# Side-chain replacements in a nanobody against a CBM-cenC domain-containing protein

The target was a CBM-cenC domain-containing protein from Sphingobium fuliginis.

Target sequence: MISLPLVQKGEAQSTESYGYDGHGRLISKTVDGPQNSSTSYIFDKADNRTQVSVTTGQSIILNRSFEFPQVSDFQYQPDASSAQGISFVSGSGVARNGGAWGFPTPWQGSQVAFLQATSSGAGYFDVPITGLTVGATYRVAFATAQRPNYAANAVTVSVAGQVLWNGIPASATQFTPYATNSFVANAATMTLRFSASPSSVDSASAIDAVSVQKL

Starting nanobody, numbered sequentially along the chain: QVQLVESGGGSVQAGGSLRLSCAASGQTSLIFAVGWFRQAPGKEREGVAALYIVFGKTYYADSVKGRFTVSLDNAKNTVYLQMNSLKPEDTALYYCAAVLSGLANPLRPEEYDYWGQGTQVTVSA

In silico complex, binder last:
Amino acid sequence: MISLPLVQKGEAQSTESYGYDGHGRLISKTVDGPQNSSTSYIFDKADNRTQVSVTTGQSIILNRSFEFPQVSDFQYQPDASSAQGISFVSGSGVARNGGAWGFPTPWQGSQVAFLQATSSGAGYFDVPITGLTVGATYRVAFATAQRPNYAANAVTVSVAGQVLWNGIPASATQFTPYATNSFVANAATMTLRFSASPSSVDSASAIDAVSVQKL
Amino acid sequence: QVQLVESGGGSVQAGGSLRLSCAASGQTSLIFAVGWFRQAPGKEREGVAALYIVFGKTYYADSVKGRFTVSLDNAKNTVYLQMNSLKPEDTALYYCAAVLSGLANPLRPEEYDYWGQGTQVTVSA
Repeated sequence: MISLPLVQKGEAQSTESYGYDGHGRLISKTVDGPQNSSTSYIFDKADNRTQVSVTTGQSIILNRSFEFPQVSDFQYQPDASSAQGISFVSGSGVARNGGAWGFPTPWQGSQVAFLQATSSGAGYFDVPITGLTVGATYRVAFATAQRPNYAANAVTVSVAGQVLWNGIPASATQFTPYATNSFVANAATMTLRFSASPSSVDSASAIDAVSVQKL
Repeated sequence: QVQLVESGGGSVQAGGSLRLSCAASGQTSLIFAVGWFRQAPGKEREGVAALYIVFGKTYYADSVKGRFTVSLDNAKNTVYLQMNSLKPEDTALYYCAAVLSGLANPLRPEEYDYWGQGTQVTVSA
């Protein structure tokens, strides 16, 4: 499967992925962006397309790999409109692979979010979760890394004020993936927060590849 | 609670192939990662291959890279280890293991909470 990112200037961008069977017939198309969709195709023995199935709204989080906005190096507090609804506050923002922050290779894509604390305060960012089924149980998965050569900063992950995970990323040389404690949705839209811990020492951690899994 | 049962072990001549199965039951939707481990007599248990189910990402020990492949059948809640080009050095008791939270090293046995009983693989010269 080959994915060609459709990176354009502006706020709404999507990535299309295509899957093929052993005969080269298109059997799936997935669009990951502002409105996610997945299309499946089934064929009979004469190669006629007999079924097309479309599933929409499967993604509950936009910009989950922090590819928006595209930055030349890093940017503190990009506007929520440019970050597809993610609200960055204080010492938080996006950083590119290979830039001045020196984070390890991203888990996914070419950019990561960062959380920094200094004597001036601790950053956090809020990610809208949409499309939740009230009463259903979910958990969050994400990857995280320490900033090399700086003090480590503990990350707190919470939904609607409920702390689901707290820890120091395990490594400054690679992203390490984690799953949080679960939560029960009490609304169709809830806020997922990633927070740095307060610290007077310049310290930072990176976040990438955020997803919400229905259990 | 997650329960794991391995199967598919047996005896094969060098150069042969085997496919091991790790069938999961219980709260399987909670599984974050599955690892395959092996222990030869007189040696410590070592990581062979792992799959982060949530991310679809695989890892392999250098000694098996290119010969072993881990895969998932979601419909059967089963993780497979396809072992090709087997060598006598691959002889061991093979285990699958699972963890419900994150892990730093997917090939490190201490990171895993749930274990199967093991299935024997014997490779003759």

All structures and outcomes described here were computed from models of the interface, and none was measured.

Step 1. Leu100Asn replaced a leucine in the nanobody's CDR3 loop whose backbone hydrogen-bonded to target Arg139. Computed against the starting design, the replacement was essentially flat for binding and was not kept. Asn100 made the same bond, which probably depended little on the side chain. Elsewhere, binder Val54 gained contact with target Gln213.

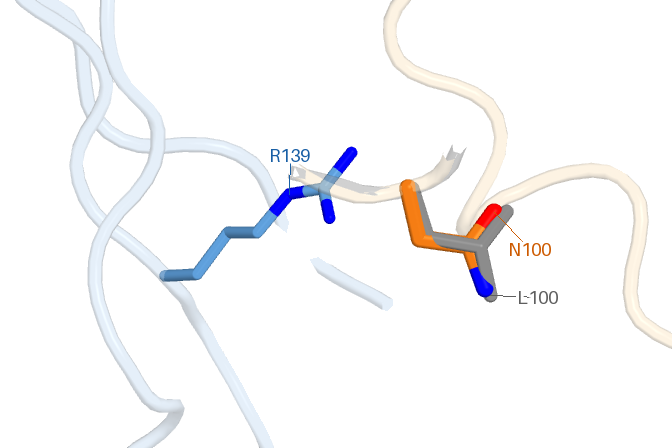
Leu100Asn near target Arg139, with the old binder overlaid on the new pose, the old side chain gray, the new one orange and target residues blue. Dashes in these pictures mark polar contacts in a single prediction; the description keeps to bonds found in a majority of the models.

Step 2. Leu30Tyr changed a CDR1 residue that lay against target Leu215 and bonded through its backbone to target Arg139. For binding to the target, the replacement was predicted to be beneficial, and the variant became the working design. Tyr30 retained both contacts, while binder Ser29 now also touched Leu215. The ring may have seated the loop better against this nonpolar residue.

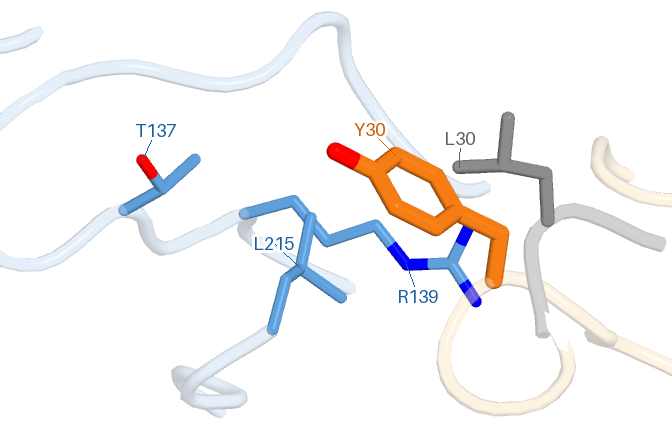
Leu30Tyr with target Thr137, Arg139 and Leu215.

Step 3. Val54Phe enlarged a CDR2 side chain that rested on target Ala141 and Gln213. In silico, affinity declined sharply relative to the working design, so valine stayed. Phe54 reached target Ser211 as well, but binder Ser29 lost target Leu215, binder Phe55 lost target Ala209, and a backbone hydrogen bond between binder Leu103 and target Pro177 disappeared. Accommodating the ring apparently cost more than it contributed.

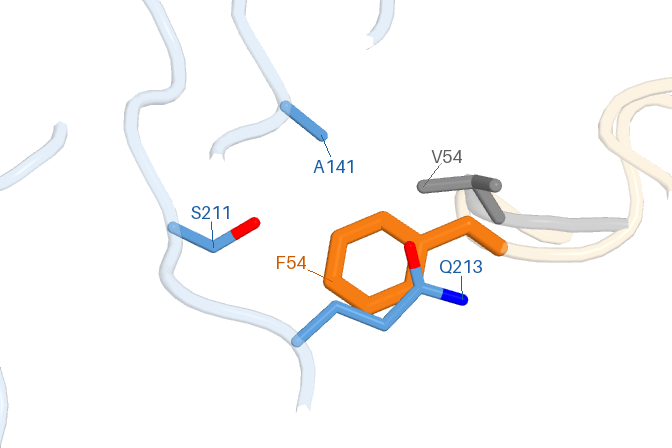
Val54Phe with target Ala141, Ser211 and Gln213, the old binder overlaid on the new pose.

Step 4. Phe32Leu and Tyr52Trp were made together. Phe32, in CDR1, had covered target Pro177, Tyr178 and Ala179, while Tyr52, in CDR2, had met target Trp107 and Pro177. Predicted recognition was far poorer than in the working design, and both replacements were dropped. The variant could not be placed reliably on the target, so its contacts offered no explanation, and neither replacement could be singled out.

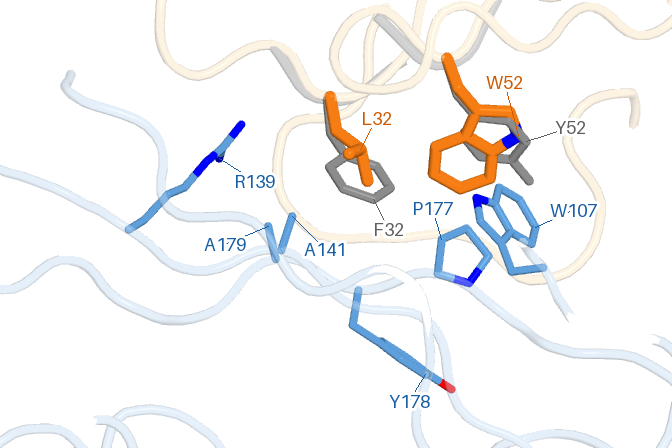
Phe32Leu and Tyr52Trp overlaid on the earlier pose, near target Trp107, Pro177, Tyr178 and Ala179.

Step 5. Phe55Arg was paired with Leu103Ser. The CDR2 phenylalanine had sat among target Trp107, Ala141, Phe142, Pro177 and Ala209, and the CDR3 leucine had shared a backbone hydrogen bond with Pro177. The computed effect on binding was strongly negative, and the working design stood. No dependable binding geometry emerged. A charge among those nonpolar side chains could have been costly, although the serine might also have contributed.

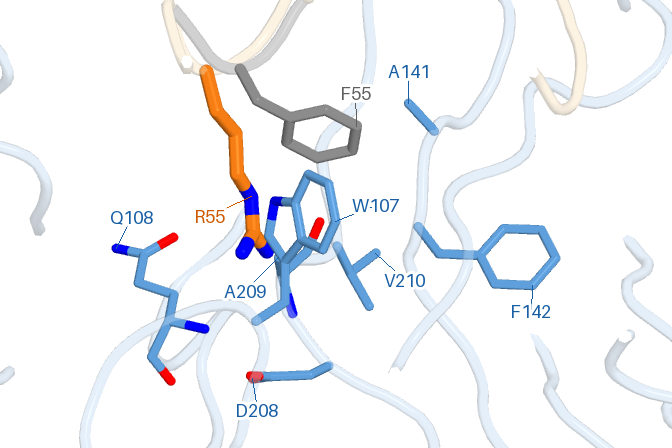
Phe55Arg overlaid on the earlier pose, near target Trp107, Ala141, Phe142 and Ala209.

Step 6. Phe55Tyr and Ser101Tyr altered that same phenylalanine and a CDR3 serine that only grazed target Ala179. The pair was predicted to benefit binding, and both entered the working design. Tyr55 lay against target Trp107 and Ala209 and hydrogen-bonded to the backbones of target Phe142 and Ala209. Tyr101 rested on Ala179 and formed a backbone-to-backbone bond with it. Each tyrosine plausibly helped by combining packing with hydrogen bonding, but their shares could not be separated.

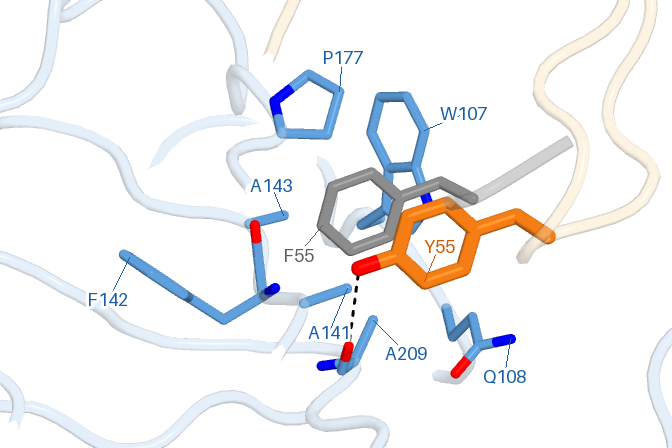
Phe55Tyr with target residues including Trp107, Phe142 and Ala209.

Step 7. Lys57Met removed the charge from a CDR2 side chain lying against target Trp107. Modelled affinity fell far below that of the working design, and lysine was retained. Met57 still touched Trp107, so the contacts did not explain the loss. Lysine's amino group can interact with aromatic rings and backbone carbonyls, and methionine may have been unable to substitute for it.

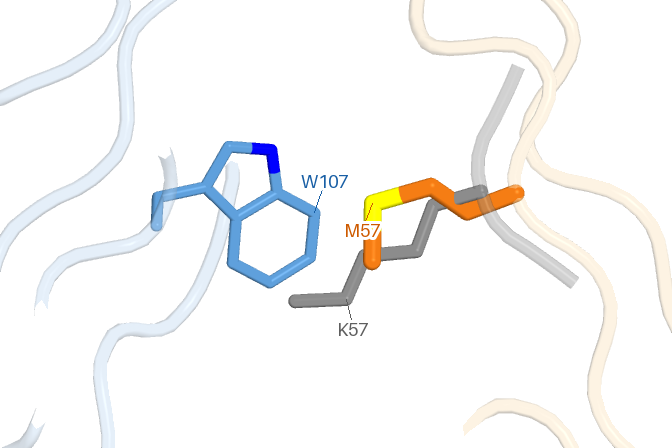
Lys57Met beside target Trp107.

Step 8. Gly102Ser added a side chain at a CDR3 position that had only brushed target Pro177 and Tyr178. Predicted recognition improved over the working design, and the serine was carried forward. It hydrogen-bonded to the backbone of Pro177 and settled against Tyr178. A small polar residue seemed to fill the space left by glycine, and may also have made the loop less flexible.

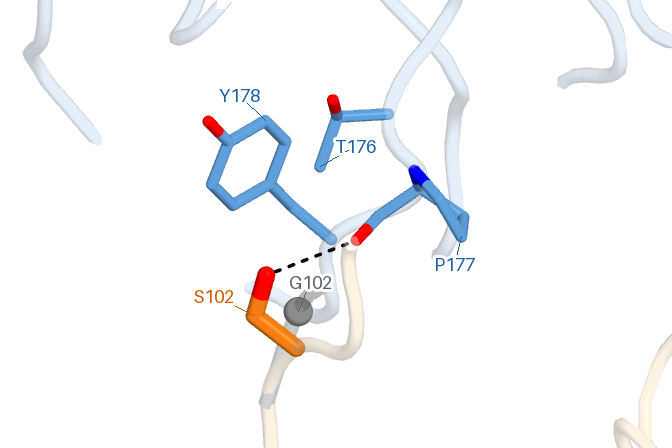
Gly102Ser with target Thr176, Pro177 and Tyr178.

Step 9. Phe32Leu, this time alone, removed the ring spanning target Pro177, Tyr178 and Ala179. Computed against the working design, it was strongly negative for binding and was discarded. Leu32 made only glancing contact with target Arg139 and Pro177, and the nanobody shifted. Binder Leu103 gained a backbone bond to Pro177, but binder Ser102 lost its bond there and binder Tyr101 no longer rested on Ala179. The broad ring had probably helped hold CDR3 in position on the target.

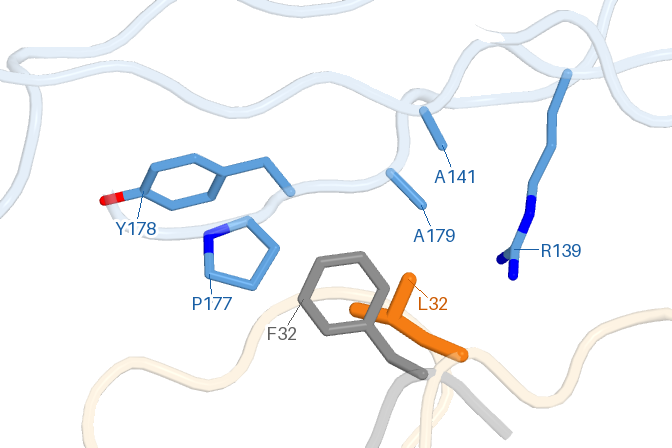
Phe32Leu with target Arg139, Pro177, Tyr178 and Ala179.

Step 10. Tyr55His replaced the CDR2 tyrosine that touched target Trp107 and Ala209 and bonded to the target backbone at Phe142 and Ala209. For binding, the replacement was predicted to be very harmful, and tyrosine stayed. The model gave no trustworthy arrangement of the complex. Histidine, shorter and more polar, may have been unable to reproduce either the packing or the reach of tyrosine.

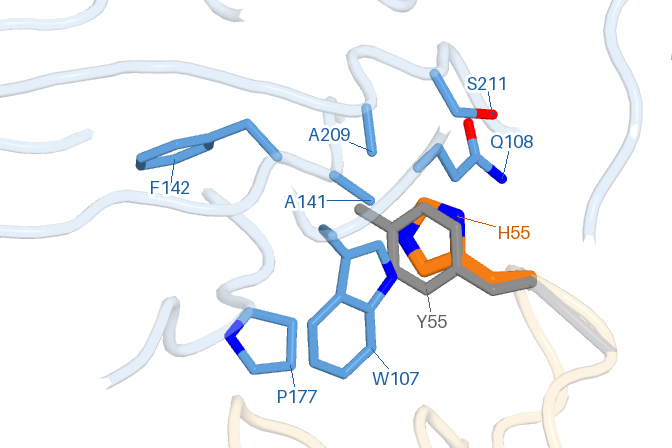
Tyr55His overlaid on the earlier pose, near target Trp107, Phe142 and Ala209.

Step 11. Tyr101Leu and Ser102Gly changed adjacent CDR3 residues. Tyr101 had packed against and bonded to target Ala179, while Ser102 had bonded to target Pro177 and touched target Tyr178. In silico, affinity dropped steeply relative to the working design, and neither replacement was kept. Both new residues merely skimmed this strand, without the hydrogen bonds. Undoing step 8 likely explained some of the loss, leaving the leucine's share uncertain.

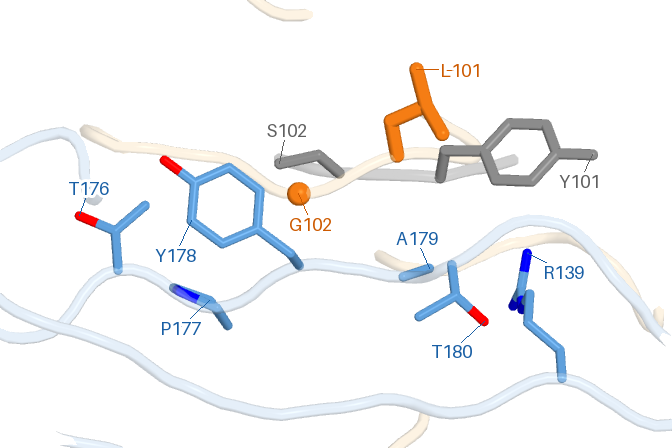
Tyr101Leu and Ser102Gly with target Arg139 and Thr176 through Thr180.

Step 12. Tyr52His and Tyr55Val replaced the CDR2 tyrosines that met target Trp107. The first had also touched target Pro177, and the second had bonded to target Phe142 and Ala209. Modelled recognition was much poorer than in the working design, which kept both tyrosines. The variant's placement was too uncertain to assign contacts. Reduced aromatic packing around Trp107 was a plausible cause, though not attributable to either replacement alone.

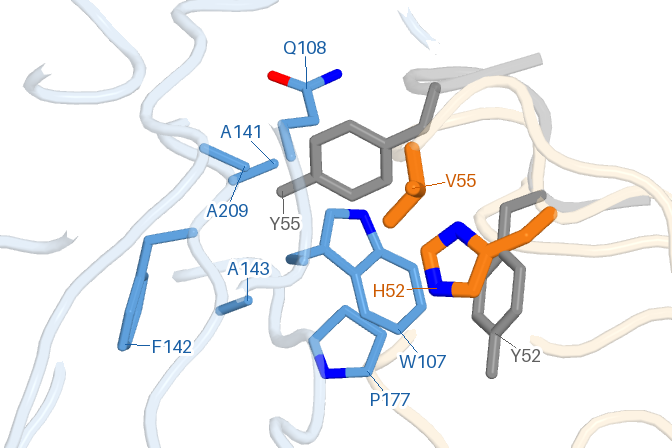
Tyr52His and Tyr55Val overlaid on the earlier pose, near target Trp107, Phe142, Pro177 and Ala209.

Step 13. Phe32Arg put a charged side chain in place of the CDR1 ring on target Pro177, Tyr178 and Ala179. The computed outcome was strongly negative for binding, and the working design was unchanged. No reliable complex was obtained. Together with step 9, this suggested that the site preferred a flat, nonpolar ring to either a branched or a long, charged side chain.

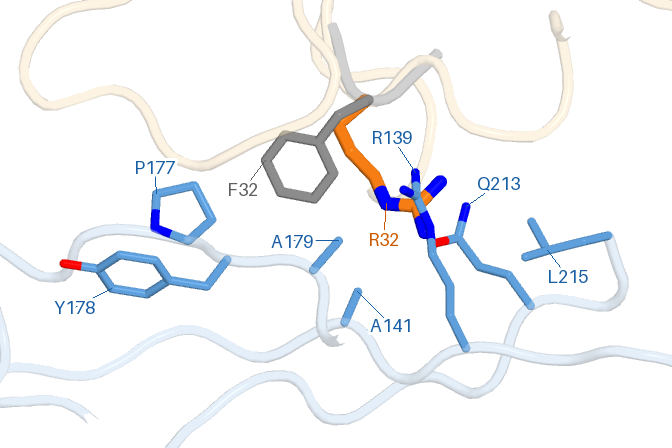
Phe32Arg overlaid on the earlier pose, near target Arg139, Pro177, Tyr178 and Ala179.

Step 14. Ser29Met lengthened a CDR1 side chain that touched target Leu215. The replacement was predicted to harm binding severely and was set aside. Met29 also touched Leu215, so the contacts left the result unexplained. The small, polar serine may simply have suited the shape of the loop better.

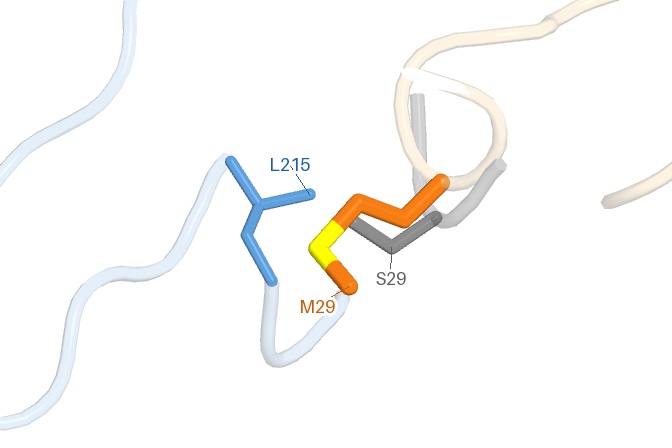
Ser29Met beside target Leu215.

Step 15. Tyr30Trp enlarged the CDR1 residue that lay on target Leu215 and bonded through its backbone to target Arg139. Computed affinity declined greatly relative to the working design, and tyrosine was retained. Trp30 kept both contacts and added packing against Arg139, but the nanobody moved on the target. Since tyrosine had improved on leucine, the site seemed to accept a single ring more readily than the bulkier indole.

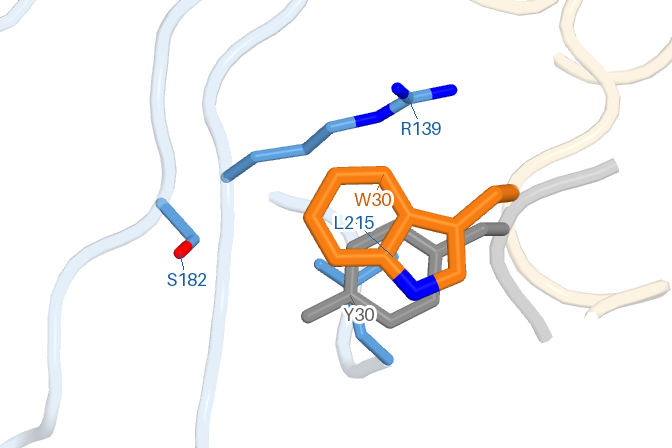
Tyr30Trp with target Arg139, Ser182 and Leu215.

The best design overall was the one reached in step 8. It carried Leu30Tyr, Phe55Tyr, Ser101Tyr and Gly102Ser, its interface was modelled with confidence, and its predicted binding was far better than that of the starting nanobody.

Final sequence: QVQLVESGGGSVQAGGSLRLSCAASGQTSYIFAVGWFRQAPGKEREGVAALYIVYGKTYYADSVKGRFTVSLDNAKNTVYLQMNSLKPEDTALYYCAAVLYSLANPLRPEEYDYWGQGTQVTVSA

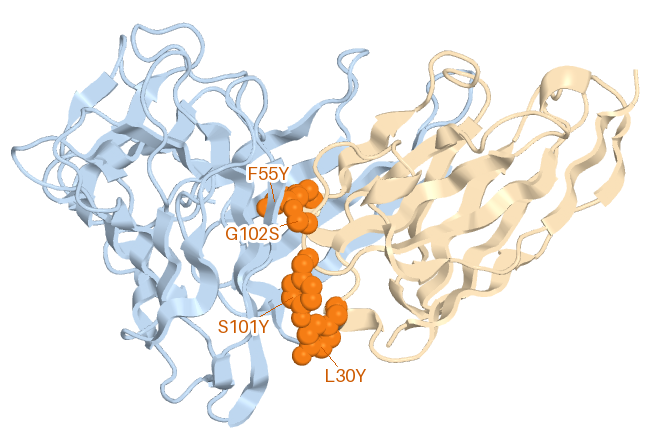
The final complex, with the target pale blue, the nanobody pale orange and the side chains that differ from the start as orange spheres.

Against this target, the predictions favored aromatic packing combined with hydrogen bonds to the target backbone. The target strand from Pro177 to Ala179 was best served by phenylalanine at binder position 32, serine at 102 and tyrosine at 101. Around target Trp107, the preferred binder residues were tyrosines at 52 and 55 and lysine at 57, which in the final model also bonded to the Trp107 backbone. The evidence for positions 52 and 101, and for tyrosine over phenylalanine at 55, came only from paired replacements. Near target Leu215, the models favored serine at binder position 29 and tyrosine at 30. Binder position 100 engaged target Arg139 through its backbone and accepted either leucine or asparagine.

The predictions argued against extra bulk at binder positions 29 and 54, tryptophan at 30, loss of the ring at 32, histidine at 55 and methionine in place of the lysine at 57. They favored added contacts that preserved the fit of the rest of the interface over those that shifted the nanobody or cost it contacts elsewhere.